# Reading a minibinder's interface with a VOC domain-containing protein

The starting design is an 80-residue minibinder that lays its fourth strand alongside a strand of its target, a VOC domain-containing protein. All structures and binding effects here are model predictions, and experiments might show something different.

Target: MTQVAEQPGSTAGRLGSVVLDCPDPLELARFYSTLFGLEIDEHGDDDWRSLSTPGSTLGFPTLSFRRSEDYVPATWPGTDAQELHLDLIVEDLSSGHAAVVALGAEPLDPVDAPPAENERGWRVYADPAGHPFRICLE

Starting binder: DEVKKILKPIVGDDYEGYEILMEDDNFIVGVIIMFYKKNSEYPGKADVTWYIYNKKTGIEFSISIRMSKEDAEELLKQLQ

Predicted starting complex, target first:
């Protein structure tokens, strides 16, 4: 099951982090560190990792990874509670596809079609823990 | 805090909102807040999208969250 991050309460005033549950926080942190070009925060442990994210003054959430016992991968298409989207912006879907698959992503939509001319401008993938993300043309 | 914030109204068919942009030497960071109209598919909701463009690597990504209009209004207040 995909878990969308829980944020500090609205009366506390700011969005803190997006937390993805996973079986191996460091593995998932390395995936997104490479994908988004962000450093892994050195203060994590086997149960919790985070990326160092610029933009905190705009309330940009910290991307964090929490170890979950008996982890169950996300379902695609999502449930009614699917209200979080992670998008990587790419100049080309073919090269973007090759890059994310080489990092261990699994195509979700389309599943078996290679990138093609005249395709819509995005494709959906599962990260190594099964969370959906997209690659999107500018 | 010398980071310049530029707030720009935006409008679409079923939403109204704002784009807030900040820039430094290394990054362009933006927040798009879209408040859905009462007759839209998501009444009482807003989509908030944060995006980061890294000027040195060219990598750009975004995180989008659909939340209540009230939570998005609080966020907008804090960004102004």

The binder's Glu60, Ser62, Ser64 and Arg66 make backbone hydrogen bonds with target Ile89, Asp87, His85 and Glu83, respectively. Between them, Phe61, Ile63 and Ile65 point into a hydrophobic surface. Neighbouring strands, including Trp50, cover the target loop from Pro54 to Pro61.

Each round alters the parent, the best design so far, and is compared with it. Residues belong to the binder unless marked as the target's.

## The loop contacts and the paired strand

Q: What happens with serine in place of Lys5 and Phe27, alanine in place of Gln78 and isoleucine in place of Leu79?

A: The design ranks far worse. Ile79 still meets target Leu58, and positions 5 and 78 had little contact to lose. Serine cannot cover target Pro54 as the Phe27 ring did, a plausible cost.

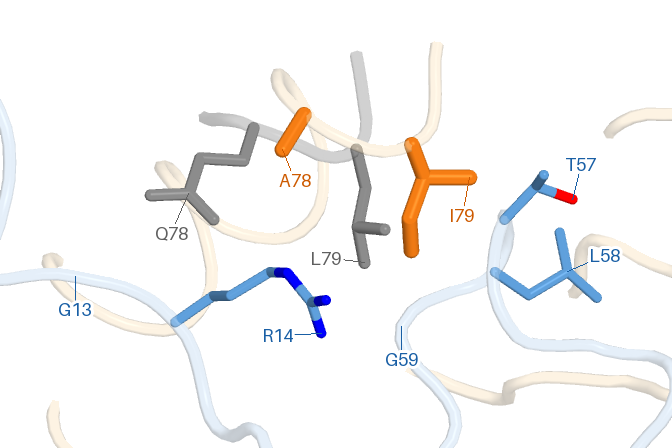
Isoleucine in place of Leu79 and alanine in place of Gln78 near target Leu58 and Arg14, with old side chains gray, new ones orange and target residues blue. Throughout, dashed lines are the polar contacts of just the one model drawn; the text follows the consensus of the predictions, so the two can differ.

Q: What about tryptophan in place of both Ile59 and Phe61, histidine in place of Ser62 and glutamate in place of the peripheral Asp71?

A: Predicted affinity is much lower. Trp59 leaves target Phe36 for Leu88, Val90 and Ala99, while Trp61 loses target Leu38 and Phe60. Despite new contacts, including His62 against target Ile89, the larger rings may fit this surface poorly.

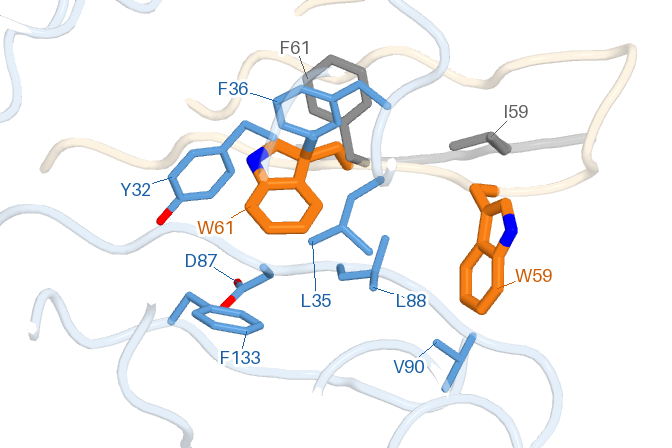
Tryptophan in place of Ile59 and Phe61, near target Phe36, Leu88 and Val90.

Q: Suppose we put tyrosine in place of Phe27, methionine in place of Val31, leucine in place of Glu60 and tryptophan in place of Ile65?

A: The predicted loss is large. Tyr27 and Leu60 keep their partners, and position 31 had only a faint contact. Trp65 reaches target Leu15, while Trp50 loses that residue and its hydrogen bond to target Gly59. Added bulk may be displacing Trp50.

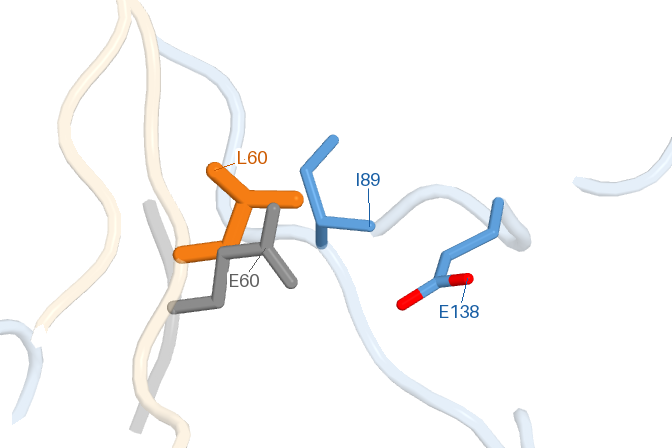
Leucine in place of Glu60, beside target Ile89 and Glu138.

Q: How does the binder fare with leucine in place of Ile52 and lysine in place of Glu60?

A: It ranks better and becomes the parent. Leu52, on the third strand, keeps target Pro54 and Phe60. Glu60 sat near a like charge, target Glu138; lysine forms a salt bridge there and still lies against target Ile89. Turning repulsion into attraction is the likeliest explanation, though the substitutions come as a pair.

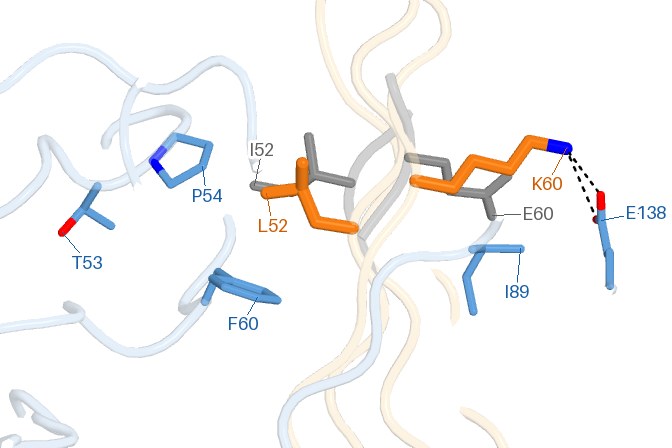
Lysine in place of Glu60 and leucine in place of Ile52, with target Glu138, Ile89, Pro54 and Phe60.

## The first strand and first helix

Q: What follows from arginine in place of Met22, valine in place of Ile32, asparagine in place of Lys37 and phenylalanine in place of Tyr51?

A: A predicted gain, and all four carry forward. Local contacts do not explain it: Arg22 only grazes target Leu58, which methionine rested on, and the others touch little or nothing. Elsewhere, Pro9 and Ile10 in the first helix settle onto target Ile89, which may help.

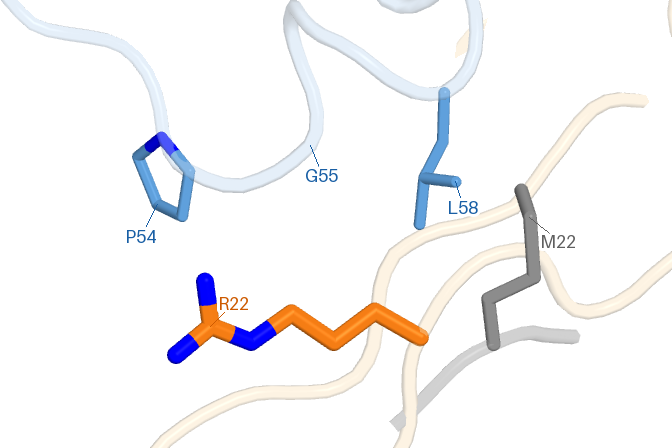
Arginine in place of Met22 near target Pro54, Gly55 and Leu58, with the old binder laid onto the new pose.

Q: And with serine in place of Ile6 and valine in place of Pro9?

A: This scores below the parent. Position 6 loses its slight touch on target Ile89, Val9 gives up proline's contacts with target Ile89 and Glu138, and Ile10 lets go too. New packing on target Leu58 apparently cannot compensate.

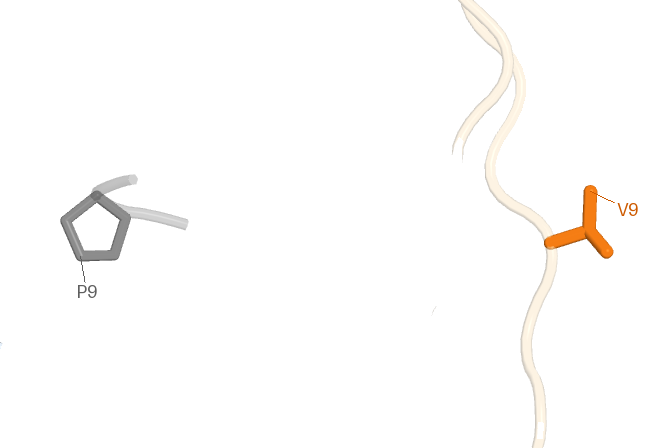
Valine in place of Pro9, with the old binder laid onto the new pose and no target residue close enough to draw.

## The hydrophobic centre and its neighbours

Q: Along the fourth strand, what comes of arginine in place of Phe61, tyrosine in place of Ser62, asparagine in place of Ser64 and phenylalanine in place of Met67?

A: The result ranks far worse, with no reliable pose to inspect. In the parent, Phe61 sits among target Phe36, Leu38, Phe60 and Leu88, where burying a charge would probably be costly.

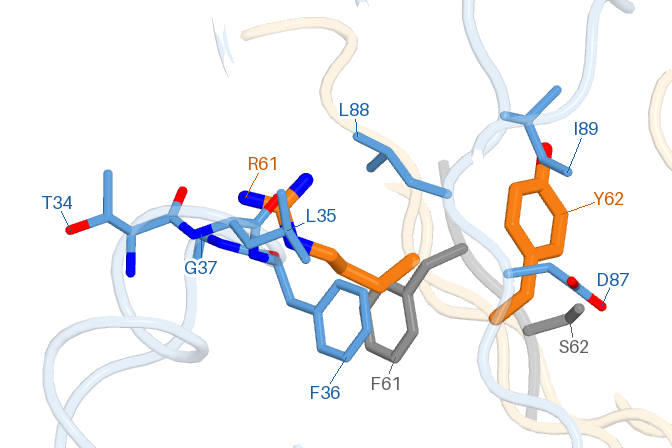
Arginine in place of Phe61 and tyrosine in place of Ser62 near target Phe36, Asp87 and Leu88, with the variant laid onto the parent's pose.

Q: Consider glycine in place of Ile10, isoleucine in place of both Leu21 and Leu52, and valine in place of Phe61. What results?

A: A far poorer predicted binder, whose placement is uncertain. Valine would probably underfill the Phe61 pocket, and glycine leaves no side chain to meet target Ile89.

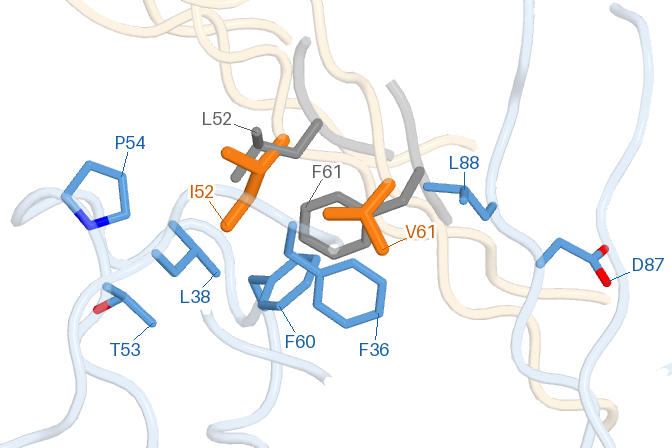
Valine in place of Phe61 and isoleucine in place of Leu52, with target Phe36, Leu38, Pro54 and Phe60.

Q: How do histidine in place of Leu21 and leucine in place of Ile59 compare?

A: They score far below the parent. Leu59 still meets target Phe36, but the more polar His21 only brushes target Leu58, which Leu21 packed against. That may contribute, though it hardly explains so large a drop.

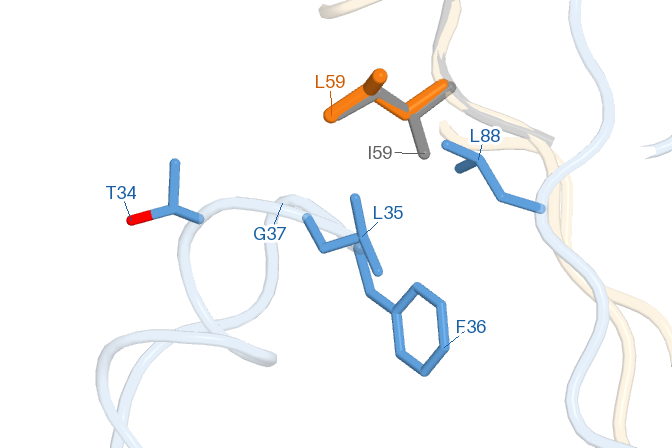
Leucine in place of Ile59, near target Leu35, Phe36 and Leu88.

Q: What of serine in place of Ile6, tyrosine in place of Leu21, leucine in place of Lys60 and alanine in place of Ile65?

A: Predicted affinity falls sharply, and the pose cannot be trusted. Leucine cannot form the salt bridge to target Glu138, and alanine is probably too short to cover target Leu84.

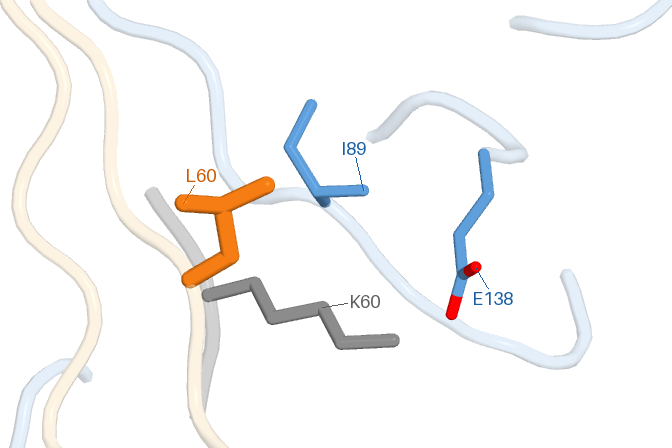
Leucine in place of Lys60, with target Ile89 and Glu138.

Q: Where do we land with methionine in place of Phe27, valine in place of Leu52, phenylalanine in place of Lys60 and aspartate in place of Ser62?

A: Far below the parent, without a dependable pose. Position 60 again loses its positive charge, and Asp62 would put a negative one near target Asp87. Either could hurt, as could thinner coverage of target Pro54.

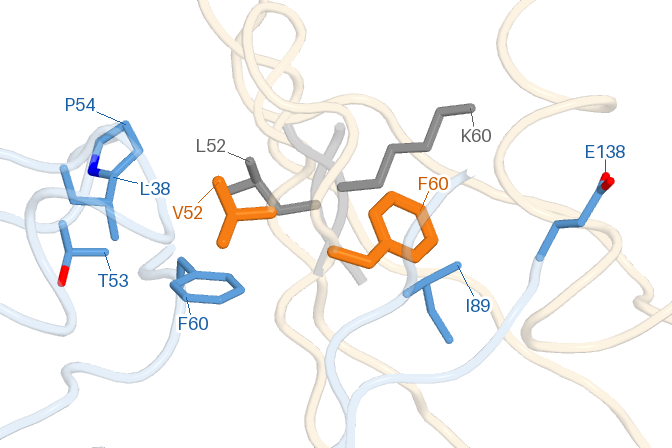
Phenylalanine in place of Lys60 and valine in place of Leu52, with target Glu138, Ile89, Pro54 and Phe60.

Q: What changes with arginine in place of Lys5 and leucine in place of Ile63?

A: The design ranks worse. Arg5 loses a faint contact with target Glu138. Leu63 gains target Val18 and Leu84 but leaves target Phe60. Isoleucine's branched shape, which suits strands, may matter more than extra neighbours.

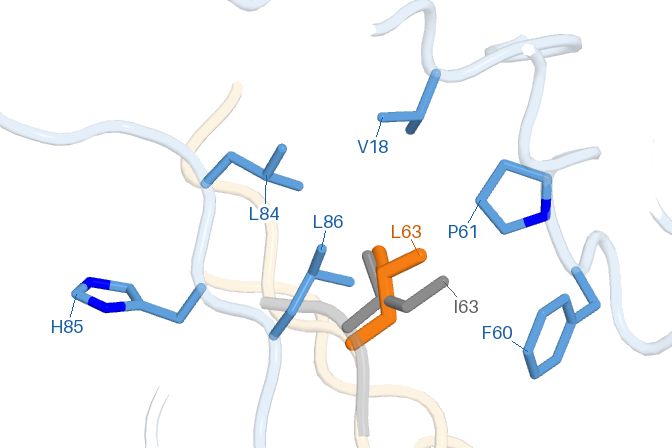
Leucine in place of Ile63, among target Val18, Phe60, Pro61, Leu84 and Leu86.

## The strand ends and the rim

Q: What is the effect of phenylalanine in place of Leu21, leucine in place of Phe51, aspartate in place of Arg66 and serine in place of Gln78?

A: Predicted affinity is lower. Asp66 loses arginine's packing and backbone bond with target Glu83, perhaps through charge repulsion. Phe21 leaves target Leu58, and the first helix leaves target Ile89, so several causes are possible.

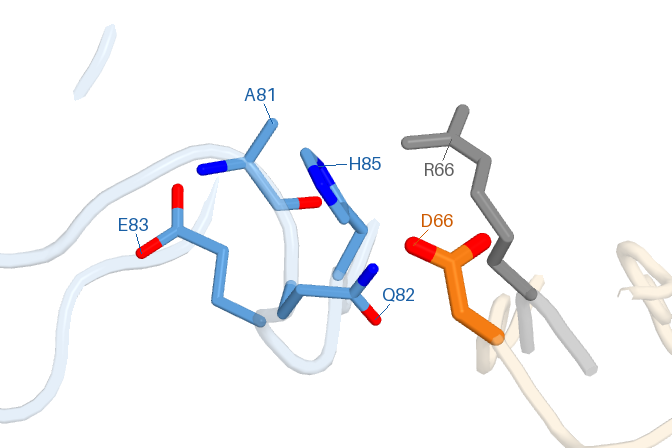
Aspartate in place of Arg66, near target Gln82, Glu83 and His85.

Q: How about lysine in place of Arg22 and tyrosine in place of Phe61?

A: This is a poorer predicted binder, although both positions keep the same partners. The contacts give no reason; possibly the tyrosine hydroxyl is costly to bury in a nonpolar pocket.

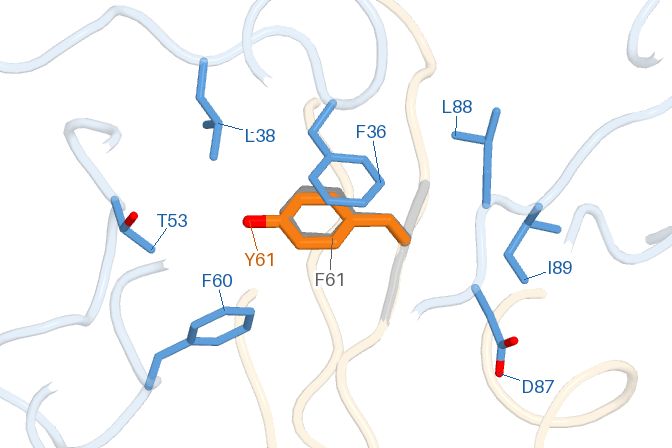
Tyrosine in place of Phe61, among target Phe36, Leu38, Phe60 and Leu88.

Q: What do we get from histidine in place of Pro9, phenylalanine in place of Leu21, glutamate in place of Ile59 and tyrosine in place of Ser64?

A: A large predicted loss and no well-defined pose. Glutamate would bring a charge against target Phe36, and histidine may not reproduce proline's fit against target Ile89.

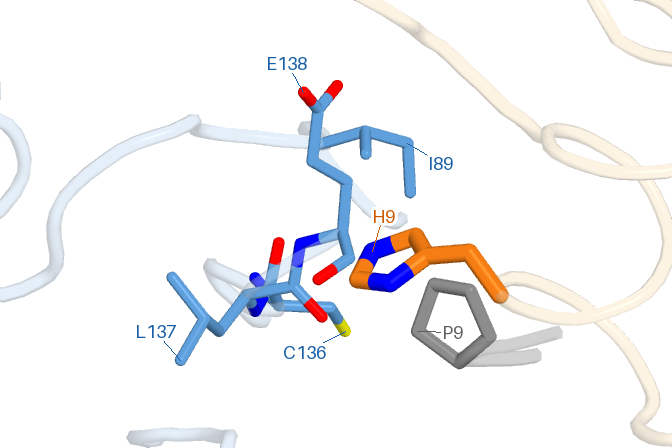
Histidine in place of Pro9 near target Ile89 and Glu138, with the variant laid onto the parent's pose.

Q: And from leucine in place of Glu2, phenylalanine in place of Pro9, tyrosine in place of Arg22 and valine in place of Leu52?

A: The variant ranks far worse. Position 2 stays clear of the interface, and Tyr22 gains packing on target Pro54, Gly55 and Thr57. But the shorter Val52 loses target Pro54, and neither Phe9 nor Ile10 holds target Ile89. Those losses may outweigh the added contact.

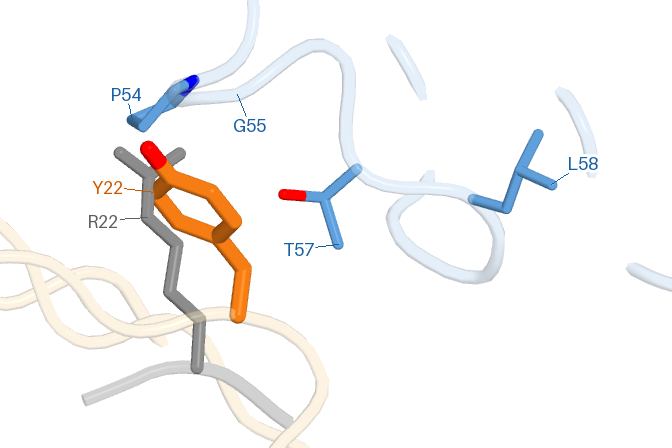
Tyrosine in place of Arg22, beside target Pro54, Gly55, Thr57 and Leu58.

Q: What happens with phenylalanine in place of both Arg22 and Ile59, histidine in place of Lys60 and leucine in place of Phe61?

A: Predicted affinity is far lower, and the binder's position is unresolved. Mostly neutral histidine would probably weaken the pairing with target Glu138, while leucine offers the pocket less surface than phenylalanine.

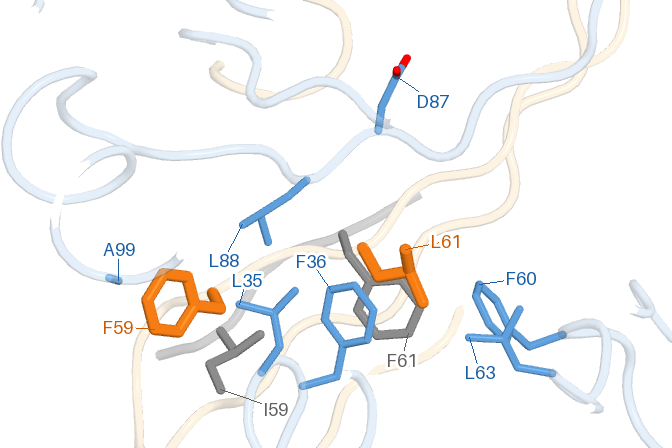
Leucine in place of Phe61 and phenylalanine in place of Ile59, with target Phe36, Phe60 and Leu88.

## What the target wants

The best design overall comes from the fifth round and carries Arg22, Val32, Asn37, Phe51, Leu52 and Lys60. It ranks far better than the start, with a confidently predicted interface.

Final binder: DEVKKILKPIVGDDYEGYEILREDDNFIVGVVIMFYNKNSEYPGKADVTWFLYNKKTGIKFSISIRMSKEDAEELLKQLQ

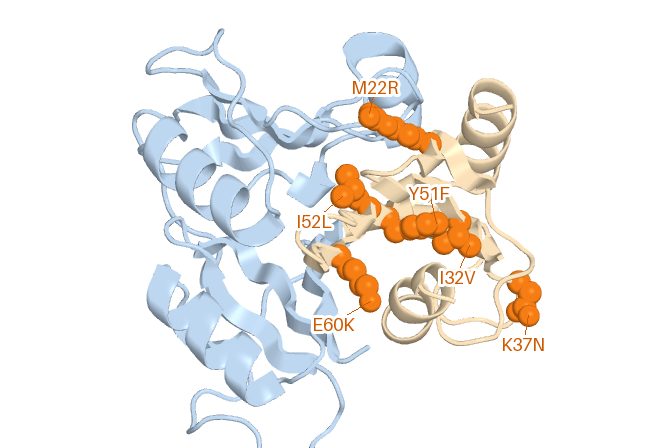
The final complex, with the target pale blue, the binder pale orange and side chains that differ from the start as orange spheres.

No substitution is tested alone, so advice on single positions is inference. The predictions favor a strand paired with target Glu83 through Ile89, with phenylalanine at binder position 61 and isoleucines at 59, 63 and 65 on the hydrophobic surface. They favor positive side chains at the strand's ends: Lys60 by target Glu138 and Arg66 by target Glu83.

Around this strand, they favor nonpolar cover: Pro9 and Ile10 on target Ile89, Leu21 on target Leu58, Phe27 and Leu52 on target Pro54, and Trp50 on target Phe60 and Pro61. They disfavor acids beside the target's acids, charge or altered size in the Phe61 pocket, and bulky additions that gain contacts while existing ones slip away.